# Changing a minibinder against an ArsR/SmtB family transcription factor

The target is an ArsR/SmtB family transcription factor from Bacillales.

Target sequence: MNENIAKIASLISDTSRATILVHLMDGRAHPATKLAHVAKIKPQTASFHLNKLYEAQIVEVEKHGRHRYYKLTNHELAESLEKLLYIAPCEPIRSFKQAKANKKIQY

Starting binder: HPFFYLNKKKFKKNMEKAKKNIKELALQFKKEKVELTRENFKEGFEILMDLNIYKFSYVLQGSGLSEDELMEFFYEYAKKVLENQ

Modelled complex:
């Protein structure tokens, strides 16, 4: 049996999905609109990411009225993400002026 | 909830890592002769969060603060760092 850790890694490597996943790590159901807001993306983009996570069985959806709420299905994934956060290297700003200039160019 | 409350040690560690990033940013302001104002700090803080999305998202959620409140907390910390230089 091929356990494909690369598939899990690819799912968590996207910045928007990563932000969404971190917000879901409290184990509570969160509305899709809140997840879009915290990831600073449009609702349609958030729905795309949440659907990818849902299809991968990483999140589940609950309907409350007209709103969809998402939560992690896998407590062990949340614990694994937390451990990765613990060991992840910090990315410093080495020059404020250069970082500010780079931000203006990157769009 | 079990993730946040059972993991207070990990929250504290990630908060200290975030504070280290803020200290480094404050020192860059001093090194580059950039005045530490709330506006300049906010720009740097937003860039720093974008570089460290996981850590700052985790710290933000674990702190229970709004992004603006967390920014103000770190701004006050940055001021203390420079006062001690």

All structures and outcomes here are computed, so any shift in binding is predicted rather than measured.

## Round 1: F3H, E24A

Binder Phe3, in the N-terminal loop, becomes histidine, and Glu24 in helix 1 becomes alanine. The starting design, our parent, has no reliable placement on the target, so neither has assignable contacts. The variant is about level by the score and is set aside. Its placement is equally uncertain.

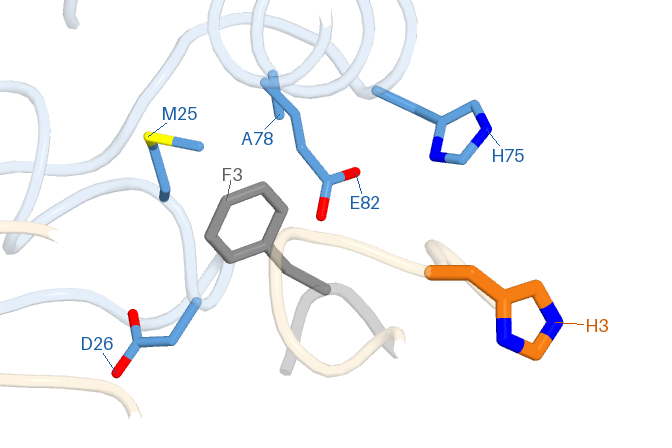
F3H near target Met25, Asp26 and His75, with the old side chain gray, the new one orange and target residues blue. The close-ups each come from a single predicted structure, whose polar contacts are dashed; the text goes by what most predictions agree on, which may be fewer bonds.

## Round 2: N21D, G44D, Y58L

Aspartates replace binder Asn21 in helix 1 and Gly44 in helix 2, and leucine replaces Tyr58 in helix 3, all without known partners. The result is inferior by the score. No dependable interface emerges to show which change is responsible.

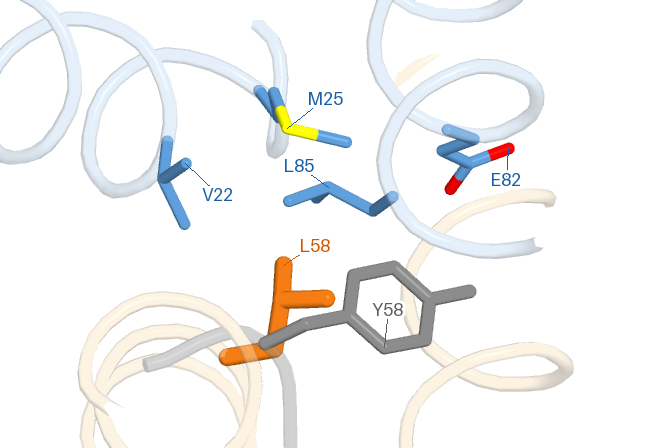
Y58L with target Val22, Met25, Glu82 and Leu85.

## Round 3: L25S, I53M

Binder Leu25 in helix 1 becomes a small, polar serine, and Ile53 in helix 3 a flexible methionine. Their original contacts are unknown. By the score, this pair is inferior to the parent. Losing leucine might weaken the binder's own packing, but the complex is too uncertain to tell.

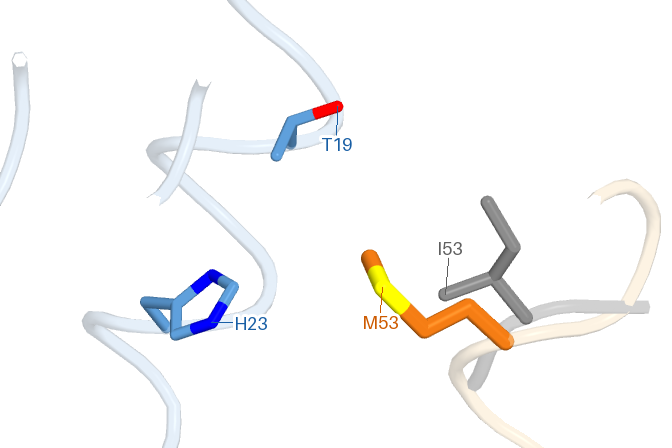
I53M near target Thr19 and His23, with the old binder laid onto the new pose.

## Round 4: K10E, L48F

The charge at binder Lys10 in helix 1 is reversed, and Leu48 in helix 2 turns aromatic. Neither has an established partner. The score is essentially unchanged, the docking stays unresolved, and the parent is kept.

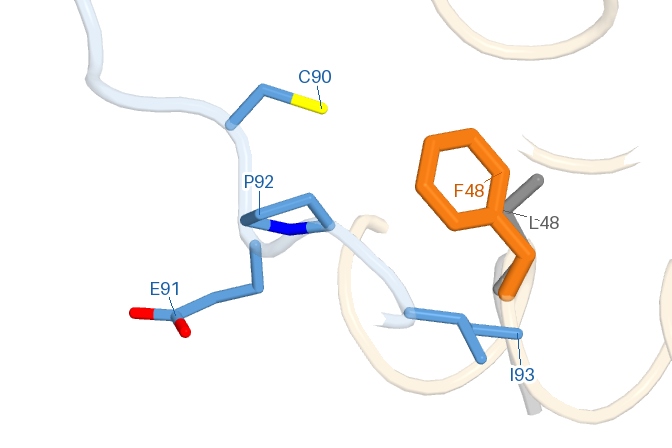
L48F beside target Cys90, Glu91, Pro92 and Ile93.

## Round 5: K13L, K17Q

Binder helix 1 gives up two positive charges, Lys13 and Lys17, whose contacts are undetermined. This variant roughly ties with the parent and is dropped. Leucine and glutamine bring no convincing binding mode.

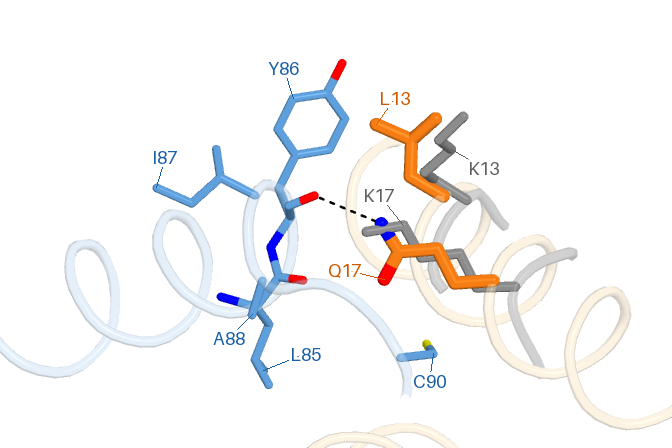
K17Q and K13L with target Leu85, Tyr86, Ile87, Ala88 and Cys90.

## Round 6: Q28E, Q61A

Binder Gln28 in helix 1 becomes acidic, and Gln61 in helix 3 is trimmed to alanine. What either touches in the parent is unclear. The score hardly moves, so the parent stays, and there are no trustworthy new contacts to interpret.

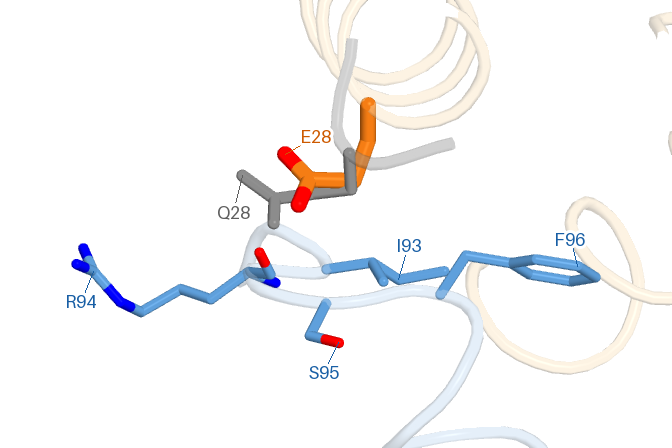
Q28E near target Ile93, Arg94, Ser95 and Phe96.

## Round 7: L25I, L48F, M49W

Three hydrophobic binder residues without assigned contacts change shape: Leu25 in helix 1, and Leu48 and Met49 in helix 2. The combination proves inferior by the score, and its placement is unsettled. Adjacent aromatics could crowd the fold, although L48F was also part of the neutral pair in round 4.

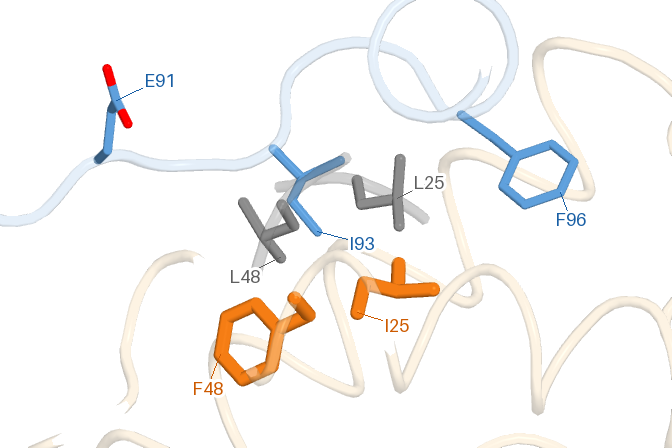
L48F and L25I with target Glu91, Ile93 and Phe96.

## Round 8: Y54L

Binder Tyr54 in helix 3, which has no assignable contacts, becomes leucine. This design is far superior by the score and becomes the parent.

The complex now has a credible arrangement, with Leu54 resting against Ala18 and Thr19 on a target helix. As the only change, Y54L earns the credit. The methyl groups of alanine and threonine offer a nonpolar surface that leucine probably fits closely, whereas tyrosine's longer ring and hydroxyl may keep the helices apart.

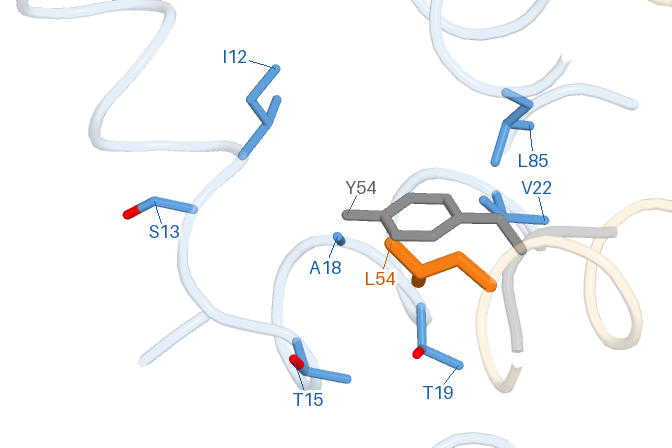
Y54L among target Thr15, Ala18, Thr19, Val22 and Leu85.

## Round 9: E32R, L48I, N52R

Binder Glu32 in helix 1 lies along target Ser95, Phe96 and Lys97, hydrogen bonding to the serine and to the backbone of the other two. Binder Leu48 in helix 2 touches target Ile93, and binder loop residue Asn52 hydrogen bonds to the backbone of target Glu91.

Changing all three gives a design far inferior by the score, with no reliable placement. Arginine cannot accept hydrogen bonds from backbone NH groups as glutamate does, and it brings positive charge toward target Lys97. That makes E32R a plausible culprit, though the other changes may contribute.

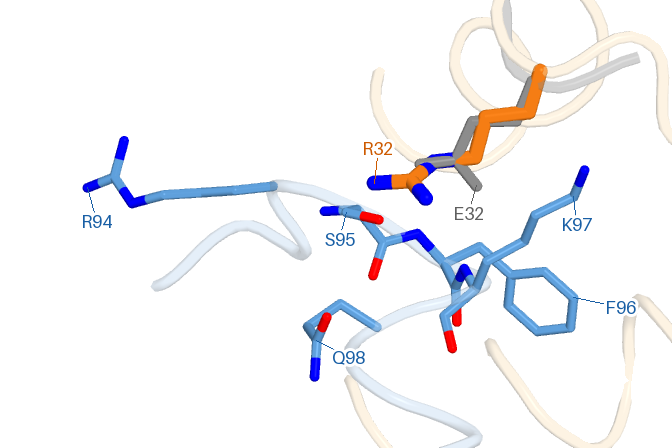
E32R near target Ser95, Phe96 and Lys97, with the variant laid onto the earlier design's pose.

## Round 10: N7S, F29L

Binder loop residue Asn7 hydrogen bonds through its backbone to target Glu82, while Phe29 in helix 1 leans on target Phe96. The variant comes out superior by the score, and both changes carry forward.

Ser7 keeps the backbone bond, and Leu29 still meets Phe96. Elsewhere, binder Glu32 loses its bond to target Ser95, and binder Ile47 its contact with target Lys103. Leucine may fit more easily against the ring, but the contacts do not explain the gain.

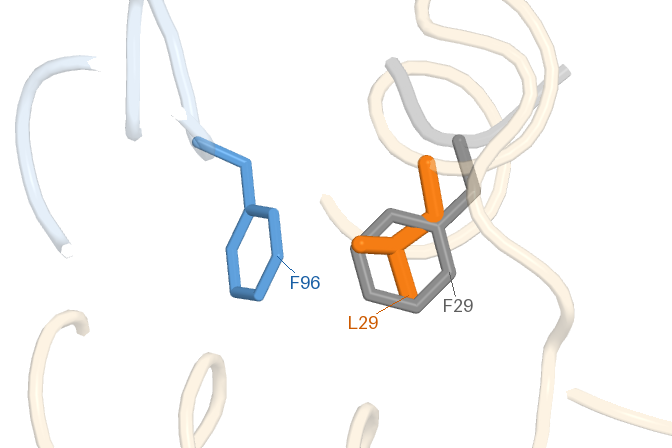
F29L beside target Phe96.

## Round 11: L29V, I47M, S57Q

Binder Leu29 touches target Phe96, Ile47 in helix 2 sits against target Ile93 and Ala99, and Ser57 in helix 3 grazes target Thr19, Val22 and His23. By the score, the replacement trio is far inferior.

The binder no longer docks convincingly. Valine may fall short of Phe96, methionine may fit less snugly than isoleucine, or glutamine may be too large for serine's space. These possibilities cannot be separated here.

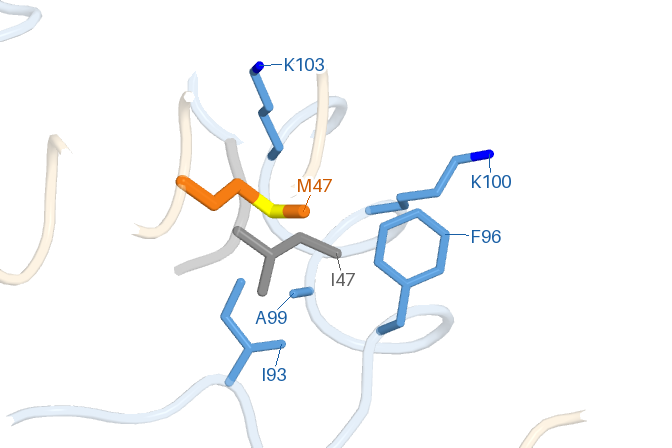
I47M with target Ile93, Phe96, Ala99, Lys100 and Lys103.

## Round 12: F4S, Q61V

Binder loop residue Phe4 lies against target Gly27. Gln61 in binder helix 3 hydrogen bonds to target Asp26 and to both the side chain and backbone of His23. The new design is superior by the score and takes over as parent.

Ser4 only brushes target Met25, Asp26 and Gly27, while Val61 nestles against His23 and Asp26 without those hydrogen bonds. Exposed hydrogen bonds compete with water, so compact packing may serve better here. Removing the loop's phenylalanine could also account for the gain.

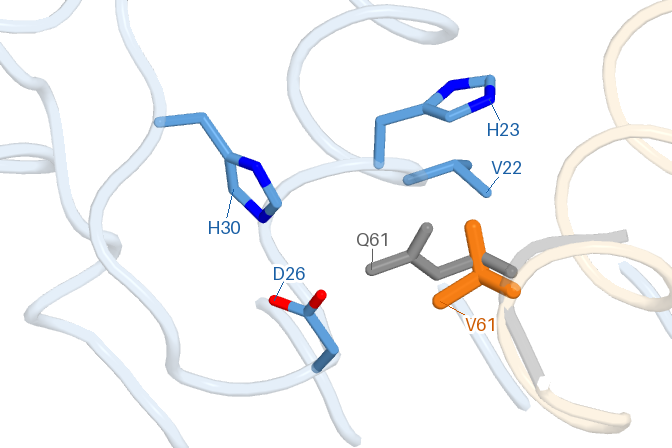
Q61V with target Val22, His23, Asp26 and His30.

## Round 13: K17R

Lys17 in binder helix 1 hydrogen bonds to the backbone of target Tyr86 and Ala88, and lies against Tyr86 and Cys90. Arginine is comparable by the score, so lysine stays. Arg17 adds a bond to the backbone of target Leu85 but loses the Cys90 contact, and the two effects may cancel.

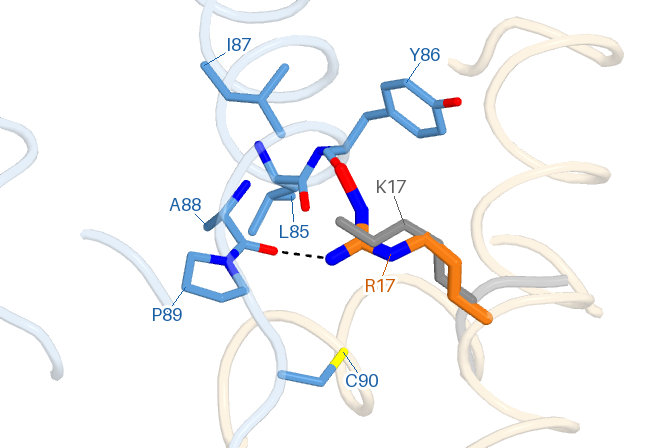
K17R near target Leu85, Tyr86, Ala88 and Cys90.

## Round 14: E46D

Binder Glu46 in helix 2, which forms a salt bridge with target Lys103, is shortened by one carbon. The score shows no real difference, and the parent is retained. Asp46 scarcely reaches the lysine, suggesting that this bridge adds little to predicted binding.

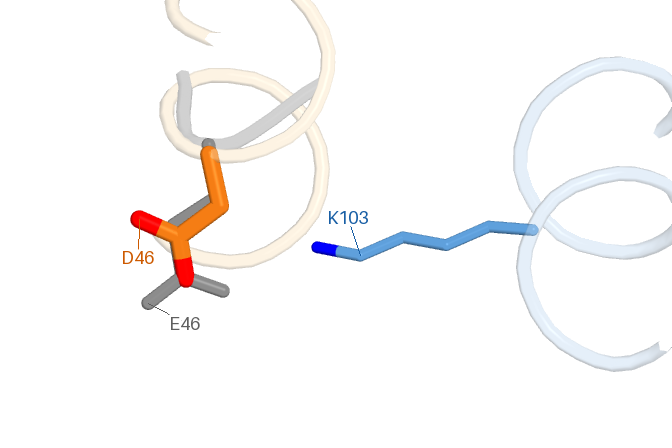
E46D beside target Lys103.

## Round 15: L51N, N52Y, K55F

These changes span the turn between binder helices 2 and 3. Leu51 touches target Ile93, Asn52 bonds to the backbone of target Glu91, and Lys55 contacts target Cys90. Together they are inferior by the score.

Asn51 has no persistent target contact. Tyr52 keeps the Glu91 bond and adds packing with Cys90, and Phe55 reaches both Leu85 and Cys90 on the target. Binder His1, Lys17 and Asn21 gain contacts too. Losing leucine's hydrophobic cover of target Ile93 may outweigh these additions, though no variant tests that alone.

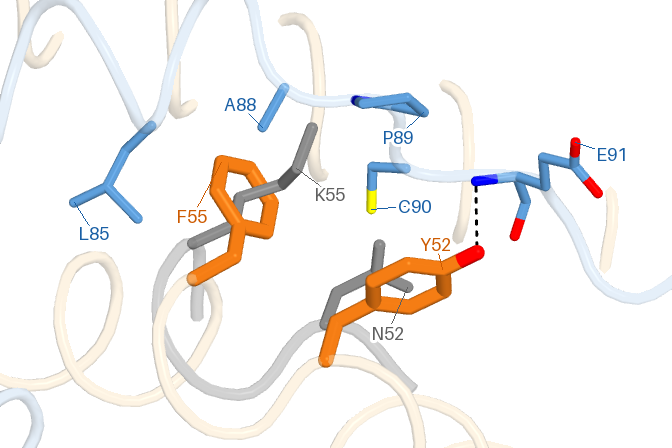
N52Y and K55F with target Leu85, Ala88, Pro89, Cys90 and Glu91.

## Round 16: F3H, L6F, N14L

In the binder's N-terminal loop, Phe3 skims target Asp26 and Gly27, and Leu6 touches target Met25. Asn14 in helix 1 contacts target Tyr86 and bonds to its backbone. The score rates this variant superior, and all three changes are kept.

His3 makes no lasting contact, Phe6 stays on Met25, and Leu14 trades the hydrogen bond for packing across target Leu85 and Tyr86. Binder Leu54 now also reaches Leu85, while binder Lys17 loses its bond to target Ala88. Better hydrophobic coverage is a likely reason, but no single change can be credited.

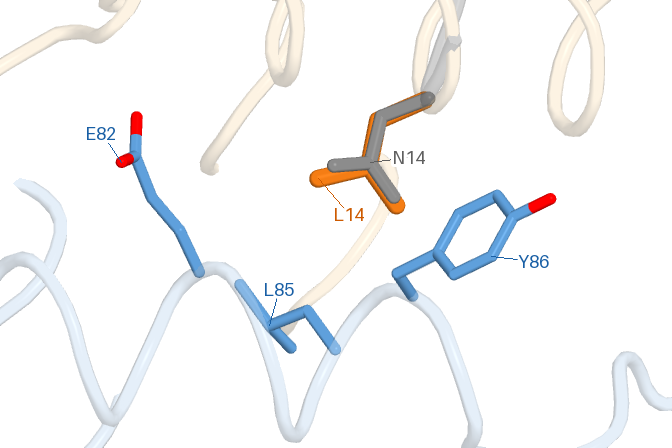
N14L with target Glu82, Leu85 and Tyr86.

## The final design and what the target wants

The best design is the one from round 16, far superior to the start by the score and with a confidently predicted interface. It carries F3H, F4S, L6F, N7S, N14L, F29L, Y54L and Q61V.

Final binder: HPHSYFSKKKFKKLMEKAKKNIKELALQLKKEKVELTRENFKEGFEILMDLNILKFSYVLVGSGLSEDELMEFFYEYAKKVLENQ

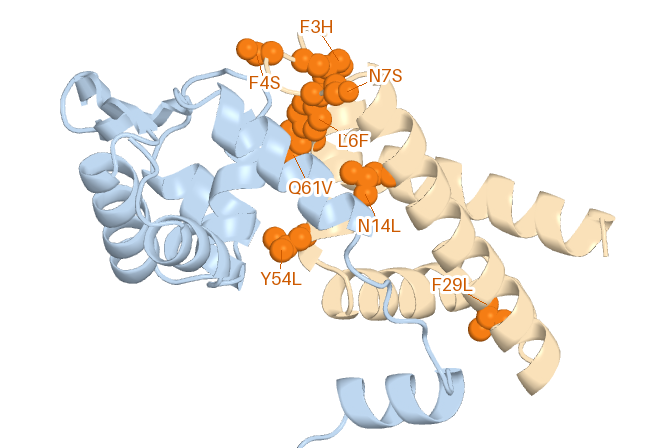
The final complex, with the target pale blue, the binder pale orange and side chains that differ from the start as orange spheres.

Most clearly, the predictions favor leucine over tyrosine at binder position 54, facing target Ala18, Thr19 and Leu85. Grouped changes also support nonpolar side chains in Phe6 against target Met25, Leu14 against target Leu85 and Tyr86, and Val61 against target His23 and Asp26. The binder's aromatic Tyr5 and Tyr58 also cover Met25 in the model.

Around target Ile93 and Phe96, the predictions favor keeping the binder's aliphatic Leu29, Ile47, Leu48 and Leu51. The favored design also holds the target's backbone through polar side chains at binder Lys17, Gln28, Glu32 and Asn52. Arginine is tolerated at position 17, and the salt bridge from position 46 appears dispensable.

The predictions disfavor combinations that put arginine at binder positions 32 and 52, shorten Leu29 while enlarging Ser57, or make Leu51 polar, although each of these came with other changes. Overall, they seem to reward well-fitting nonpolar side chains more than extra contacts alone.